The target is a DUF2141 domain-containing protein from Euryhalocaulis.

Target sequence: MKKTIAIAAALSALAAPAFAGDIALTINGVQPEGGKVLVSLQTEEQFMTREYAASDMLDGAQAGTLTTTLKDVPAGEYALSILHDANGDWKMDLSEQYLPQEGWAMSGEVKMNRPPQFSDARFTVQEGAQAVSLDMSYPE

Starting binder: SDDDDDKEEFIEKIIIGSIPVYIMKIFIARYLGEGGDEEEVEEWLEKIKKLEEEVEEEVEEALA

Here is the predicted structure of the unmutated complex.
Amino acid sequence: MKKTIAIAAALSALAAPAFAGDIALTINGVQPEGGKVLVSLQTEEQFMTREYAASDMLDGAQAGTLTTTLKDVPAGEYALSILHDANGDWKMDLSEQYLPQEGWAMSGEVKMNRPPQFSDARFTVQEGAQAVSLDMSYPE
Amino acid sequence: SDDDDDKEEFIEKIIIGSIPVYIMKIFIARYLGEGGDEEEVEEWLEKIKKLEEEVEEEVEEALA
Repeated sequence: MKKTIAIAAALSALAAPAFAGDIALTINGVQPEGGKVLVSLQTEEQFMTREYAASDMLDGAQAGTLTTTLKDVPAGEYALSILHDANGDWKMDLSEQYLPQEGWAMSGEVKMNRPPQFSDARFTVQEGAQAVSLDMSYPE
Repeated sequence: SDDDDDKEEFIEKIIIGSIPVYIMKIFIARYLGEGGDEEEVEEWLEKIKKLEEEVEEEVEEALA
């Protein structure tokens, strides 16, 4: 008599992260060029795409320090990118003789000798509140 | 007008997603300006070109 082996495949549904954090963002060294200071928070899959997990638009007319909070960010790995868009120019043309003039910042430890990758900018968001402080860089 | 403000905000949202591309162009321009090798950055330039074309199409649709 053949016993039928009932294979009980327990499908373990991996629960999506139930935890979210807040990012208290401090942006230092802002120059008073006008326009907007644009904030982008992206996962690895979103990096170098037009998608983002969170964003903000801050006033670019004041010098010094800007603050904002990105709320309810699912726990995980992210890159923060900042651009001071003083004149609303969404194109940059590498054929120009001068470097682009926009101020910028990025999280993590960006290498100065190569274009940034997600792994250079990566930081972890956990449940609760965490602080991130970035310093703007402007072309000389 | 309200219509002009809405289009401007939409374009700014497209720019927000593209911020790493802008930062990458800054680094590439610096590398090439310091005498860097164009062949070393060609893969990145192609990525940038593709993304810029996508942004251009989306902006043109929004302004149409």

All structures and binding outcomes here are computed predictions, not measurements.

## Design 1: Pro20, Phe27

In the binder's first helix, leucine replaces Pro20, which touches target Gln42 and Phe47, and isoleucine replaces Phe27, which sits among target Trp104, Val110, Met112, Pro115 and Pro116. Predicted binding holds level, so the starting binder remains the running best. Leu20 reaches target Met48 and Met106 while Ile27 gives up target Val110 and Pro115, possibly an even trade.

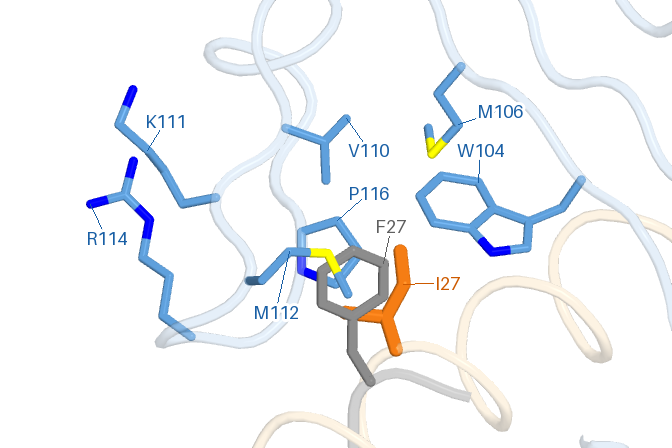
Isoleucine (orange) in place of Phe27 (gray), with target Trp104, Met112 and Pro116 (blue). The close-ups each come from a single predicted structure, whose polar contacts are dashed; a bond that most other predictions lack is treated as absent in the text.

## Design 2: Glu9, Met24, Ile26

Lysine replaces Glu9, which has no steady partner; leucine replaces Met24, against target Met48 and Pro115; and arginine replaces Ile26, against target Pro100 and Trp104. The result is a predicted loss. The binder cannot be placed reliably, so a penalty for putting arginine's charge on a nonpolar patch is only a guess.

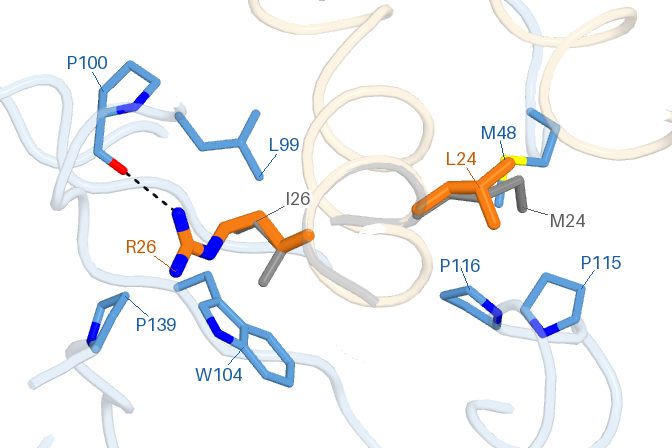
Arginine in place of Ile26 and leucine in place of Met24, with target Met48, Trp104 and Pro115.

## Design 3: Ile15, Gly17, Ile26

Leucine replaces Ile15, on target Leu38 and Trp90; serine replaces Gly17, whose backbone hydrogen-bonds to target Gln42; and methionine replaces Ile26, on target Pro100 and Trp104. A large predicted gain makes this the running best. Leu15 adds target Met57, Ser17 hydrogen-bonds to target Arg50, and Met26 keeps target Trp104. The new hydroxyl plausibly helps, though no mutation is isolated.

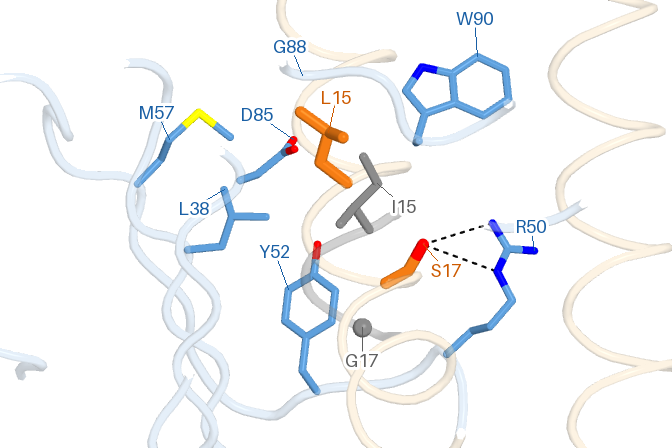
Leucine in place of Ile15 and serine in place of Gly17, with target Arg50, Met57 and Trp90.

## Design 4: Tyr22, Ile28

Histidine replaces Tyr22, which lies against target Leu83 and Trp90 and bonds to the latter's backbone, and valine replaces Ile28, on target Pro115. The prediction scarcely moves, and neither is kept. His22 adds hydrogen bonds to target Glu102 and the Asp89 backbone, perhaps offset by the shorter Val28 losing contact.

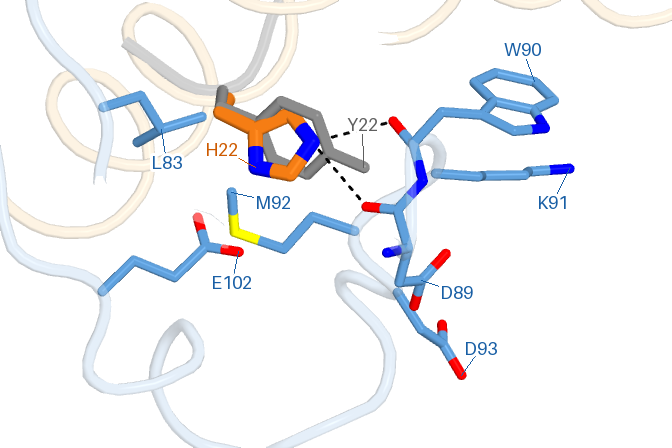
Histidine in place of Tyr22, with target Asp89, Trp90 and Glu102.

## Design 5: Lys13, Glu34, Glu58

Glutamine replaces Lys13, which grazes target Tyr52; tyrosine replaces the unengaged Glu34; and proline replaces Glu58, salt-bridged to target Arg50. The predicted loss is large. Gln13 and Tyr34 find nothing new, while Pro58 removes the bridge and, lacking a backbone NH, probably disturbs the second helix.

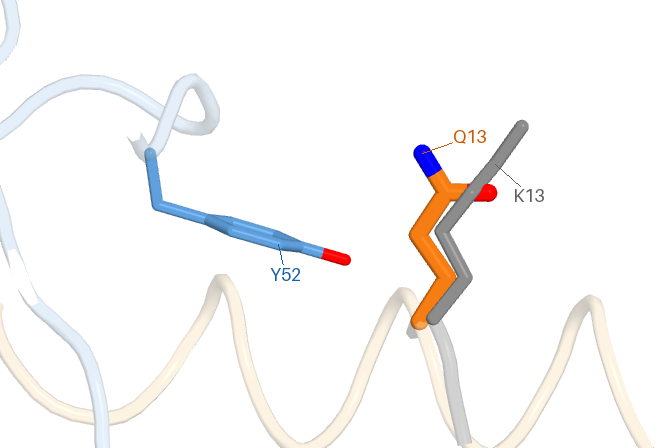
Glutamine in place of Lys13, with target Tyr52.

## Design 6: Glu12, Glu34

Arginine replaces Glu12, resting on target Met57, and glutamine replaces the unengaged Glu34. With no real predicted change, the running best stands. Arg12 keeps the same partner, suggesting that charge matters little there, and Gln34 only brushes target Met112 and Asn113.

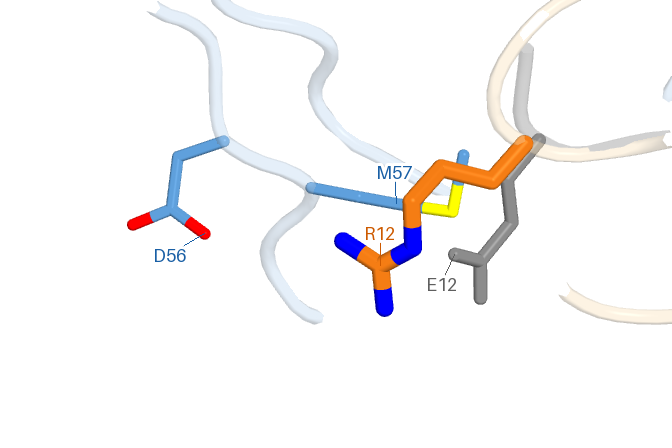
Arginine in place of Glu12, with target Asp56 and Met57.

## Design 7: Lys25, Val55, Glu58

Alanines replace Lys25, which skims target Asp93 and Leu94, and Val55, against target Arg50 and Trp90; aspartate replaces Glu58, that arginine's salt-bridge partner. A large predicted loss follows. Ala25 settles against target Met92 and Leu94, but Ala55 hardly reaches its partners and Asp58 loses the bridge, so shorter side chains may loosen the second helix's hold.

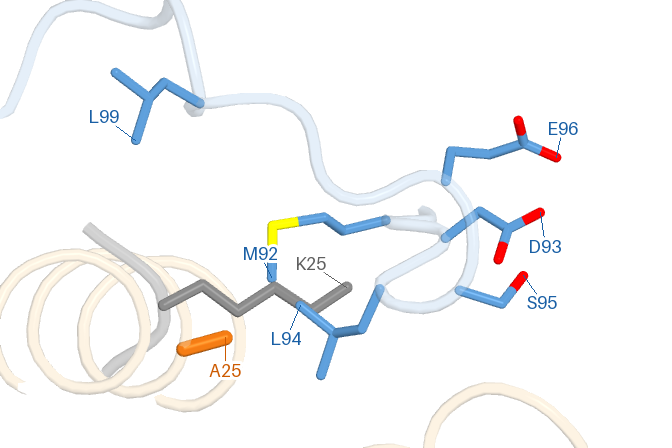
Alanine in place of Lys25, with target Met92, Asp93 and Leu94.

## Design 8: Leu15, Glu34, Val41

Phenylalanine replaces Leu15, among target Leu38, Met57 and Trp90; aspartate replaces the unengaged Glu34; and alanine replaces Val41, on target Pro115. Together they bring a large predicted loss. Phe15 trades target Leu38 and Met57 for Met92, and neither Asp34 nor Ala41 holds a contact. The ring may be too bulky, though the trimmed valine could also contribute.

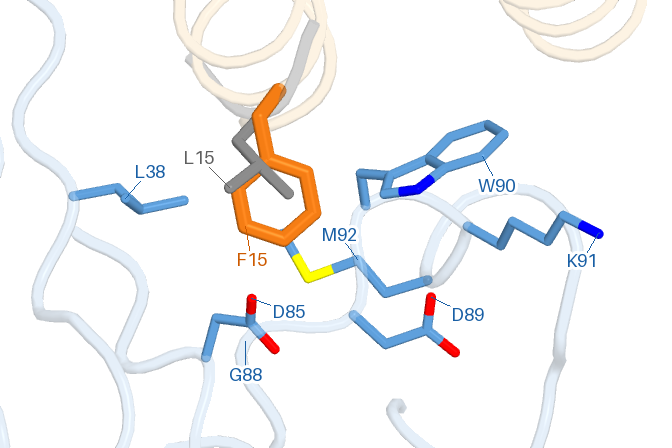
Phenylalanine in place of Leu15, with target Leu38, Trp90 and Met92.

## Design 9: Val21, Tyr22

Isoleucine replaces Val21, which has no lasting contact, and histidine replaces Tyr22, on target Leu83 and Trp90. This is a predicted gain, and both join the running best. Ile21 reaches target Trp90, while His22 hydrogen-bonds to target Glu102 and the Asp89 and Trp90 backbones. Histidine makes those bonds in design 4 without a net benefit, so the difference may lie in adding Ile21 or retaining Ile28.

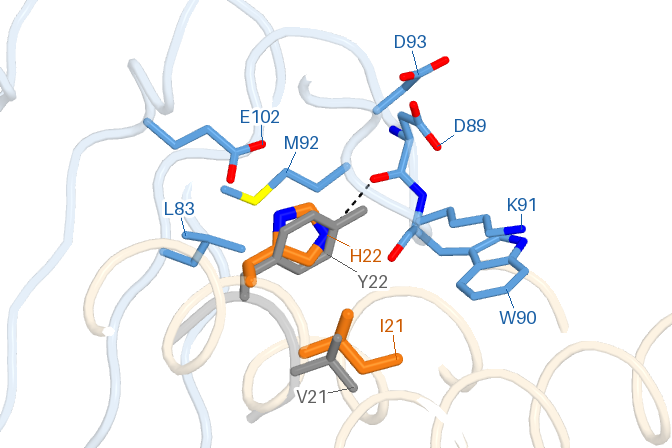
Histidine in place of Tyr22 and isoleucine in place of Val21, with target Asp89, Trp90 and Glu102.

## Design 10: Pro20, Leu51, Glu58

Serine replaces Pro20, on target Met48; methionine replaces Leu51, on target Thr49 and Arg50; and aspartate replaces Glu58, paired with that arginine. The combination gives a predicted loss. All three keep their partners, and Ser20 adds a bond to the target Thr49 backbone, so these local contacts do not explain it.

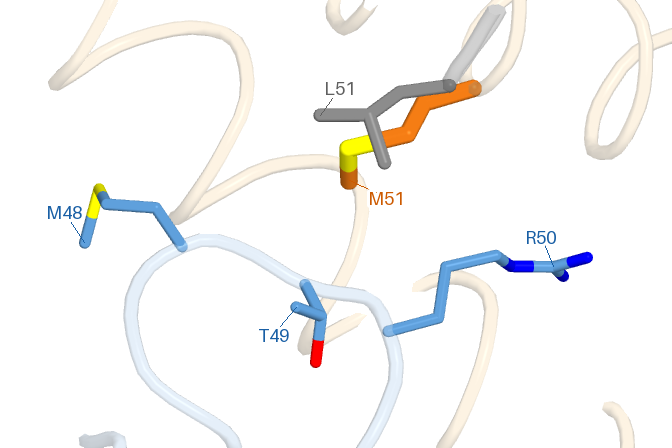
Methionine in place of Leu51, with target Thr49 and Arg50.

## Design 11: Pro20

Serine in place of Pro20, which rests on target Met48, now comes alone. It produces a large predicted loss. Ser20 again bonds to the target Thr49 backbone, but the binder shifts and Ser17 loses its bond to target Arg50. Since leucine is tolerated in design 1, nonpolar character may matter more than proline's rigidity.

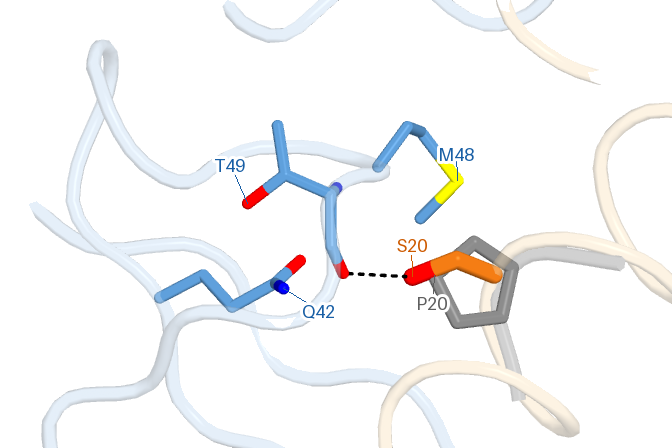
Serine in place of Pro20, with target Gln42, Met48 and Thr49.

## Design 12: Ile11

Leucine replaces Ile11, which has no steady target contact in the running best. Predicted binding is essentially unchanged, and isoleucine stays. Leu11 is equally unengaged, which probably explains the indifference.

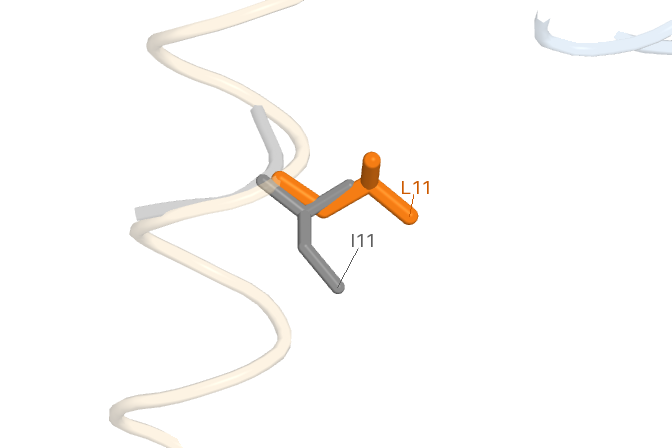
Leucine in place of Ile11, with no target residue near enough to draw.

## Design 13: Ser18, Phe27

Alanine replaces Ser18, against target Trp90, and leucine replaces Phe27, against target Trp104, Val110, Met112 and Pro116. The pair incurs a large predicted loss. The binder moves, Leu27 meeting target Phe47, Met106 and Pro116 while Ile14, Ala18 and Ile21 leave target Trp90. Losing that packing is a likely cause, and either mutation could trigger it.

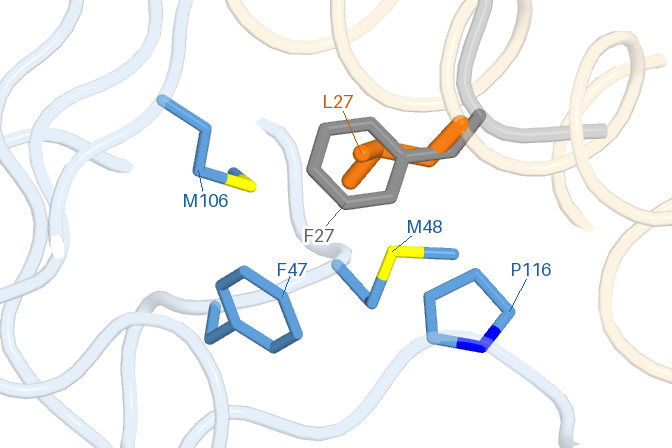
Leucine in place of Phe27, the old binder overlaid on the new pose, with target Phe47, Met106 and Pro116.

## Design 14: Trp44

Tyrosine replaces Trp44, which lies on target Arg114 and Pro115. Neither a gain nor a loss is predicted, so tryptophan remains. Tyr44 keeps only the proline contact, suggesting that a smaller aromatic ring suffices.

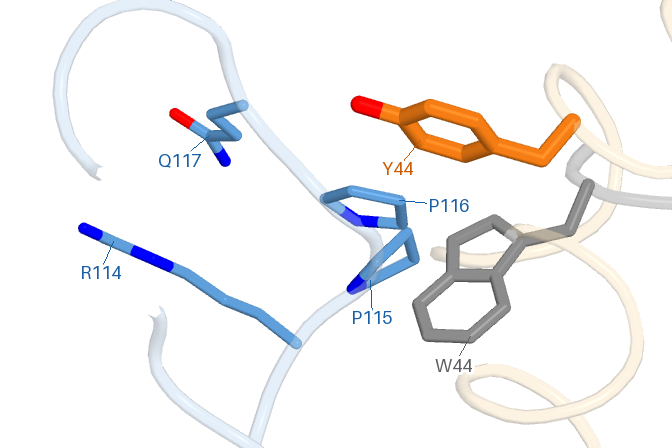
Tyrosine in place of Trp44, with target Arg114 and Pro115.

## Design 15: Glu52

Tyrosine replaces Glu52, which leans on target Trp90 and Lys91. A predicted loss results. Tyr52 moves to target Met92, and His22 loses its bonds to the target Asp89 and Trp90 backbones, as though the ring upsets the fit along this loop.

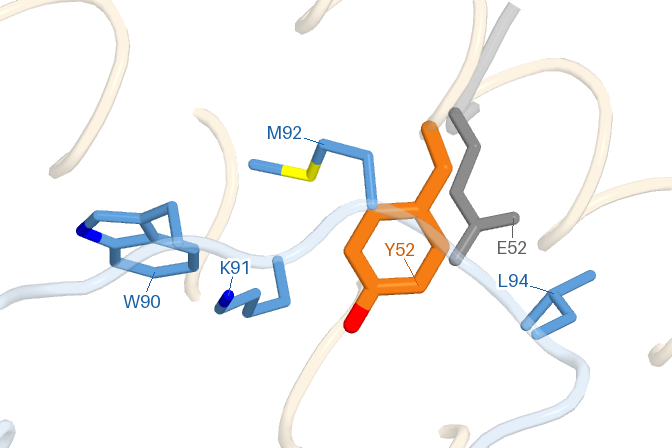
Tyrosine in place of Glu52, with target Trp90, Lys91 and Met92.

## Design 16: Glu52, Glu58

Lysine replaces Glu52, beside target Trp90 and Lys91, and tyrosine replaces Glu58, bridged to target Arg50. The outcome is a predicted loss. Lys52 merely grazes target Leu94, and Tyr58 touches the arginine without pairing its charge. Removing acids beside two basic target residues is plausibly the cost.

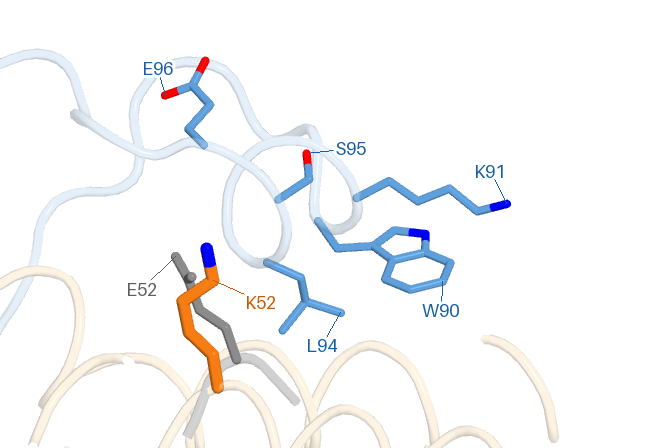
Lysine in place of Glu52, with target Trp90, Lys91 and Leu94.

## Design 17: Phe27

Alanine replaces Phe27, whose ring contacts target Trp104, Val110, Met112 and Pro116. The mutation yields a predicted gain and is kept. Ala27 touches target Met112, Arg114 and Pro115, while binder Ile23, Ile28 and Arg30 pick up target Pro116, Pro115 and Asn113, respectively. A methyl group probably lets this loop settle against the helix in a way that phenylalanine, isoleucine and leucine do not.

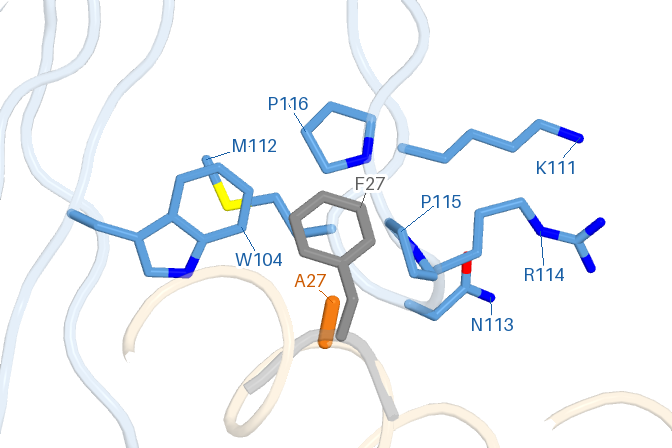
Alanine in place of Phe27, with target Met112, Arg114 and Pro115.

## What the predictions favor

Design 17 is the overall best, a large predicted gain over the start, carrying Leu15, Ser17, Ile21, His22, Met26 and Ala27.

Final binder: SDDDDDKEEFIEKILISSIPIHIMKMAIARYLGEGGDEEEVEEWLEKIKKLEEEVEEEVEEALA

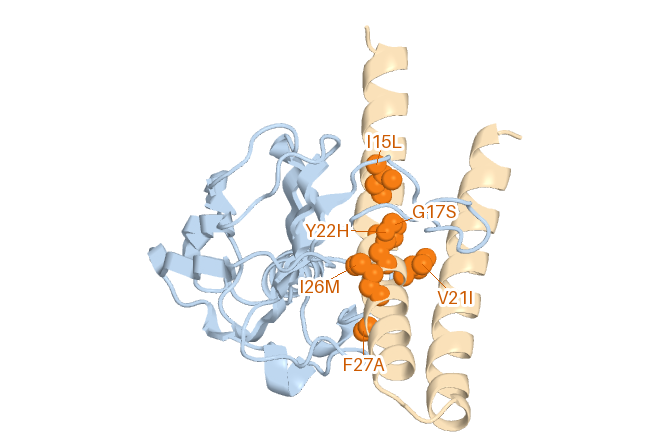
The final complex, with the target pale blue, the binder pale orange and the mutated side chains as orange spheres.

The predictions favor a largely nonpolar face on the first helix: Leu15 and Ile21 against target Trp90, Ile19 on target Leu38 and Leu83, Pro20 on target Met48, Ile23 on target Met106, and Met26 on target Trp104. Position 27 does best small, facing the target loop from Met112 to Pro116.

Polar side chains are favored where they have partners: Ser17 and Glu58 with target Arg50, His22 with target Glu102 and the backbone around Trp90, and Glu52 and Glu56 beside target Lys91. Of these preferences, only those at 20, 27 and 52 rest on single mutations. Binder positions 11, 12 and 44 tolerate the replacements tried.

The predictions disfavor serine at 20 and tyrosine at 52 and, less certainly because the mutations come in groups, phenylalanine at 15, arginine at 26, lysine at 52, and trimming Val55 or replacing Glu58.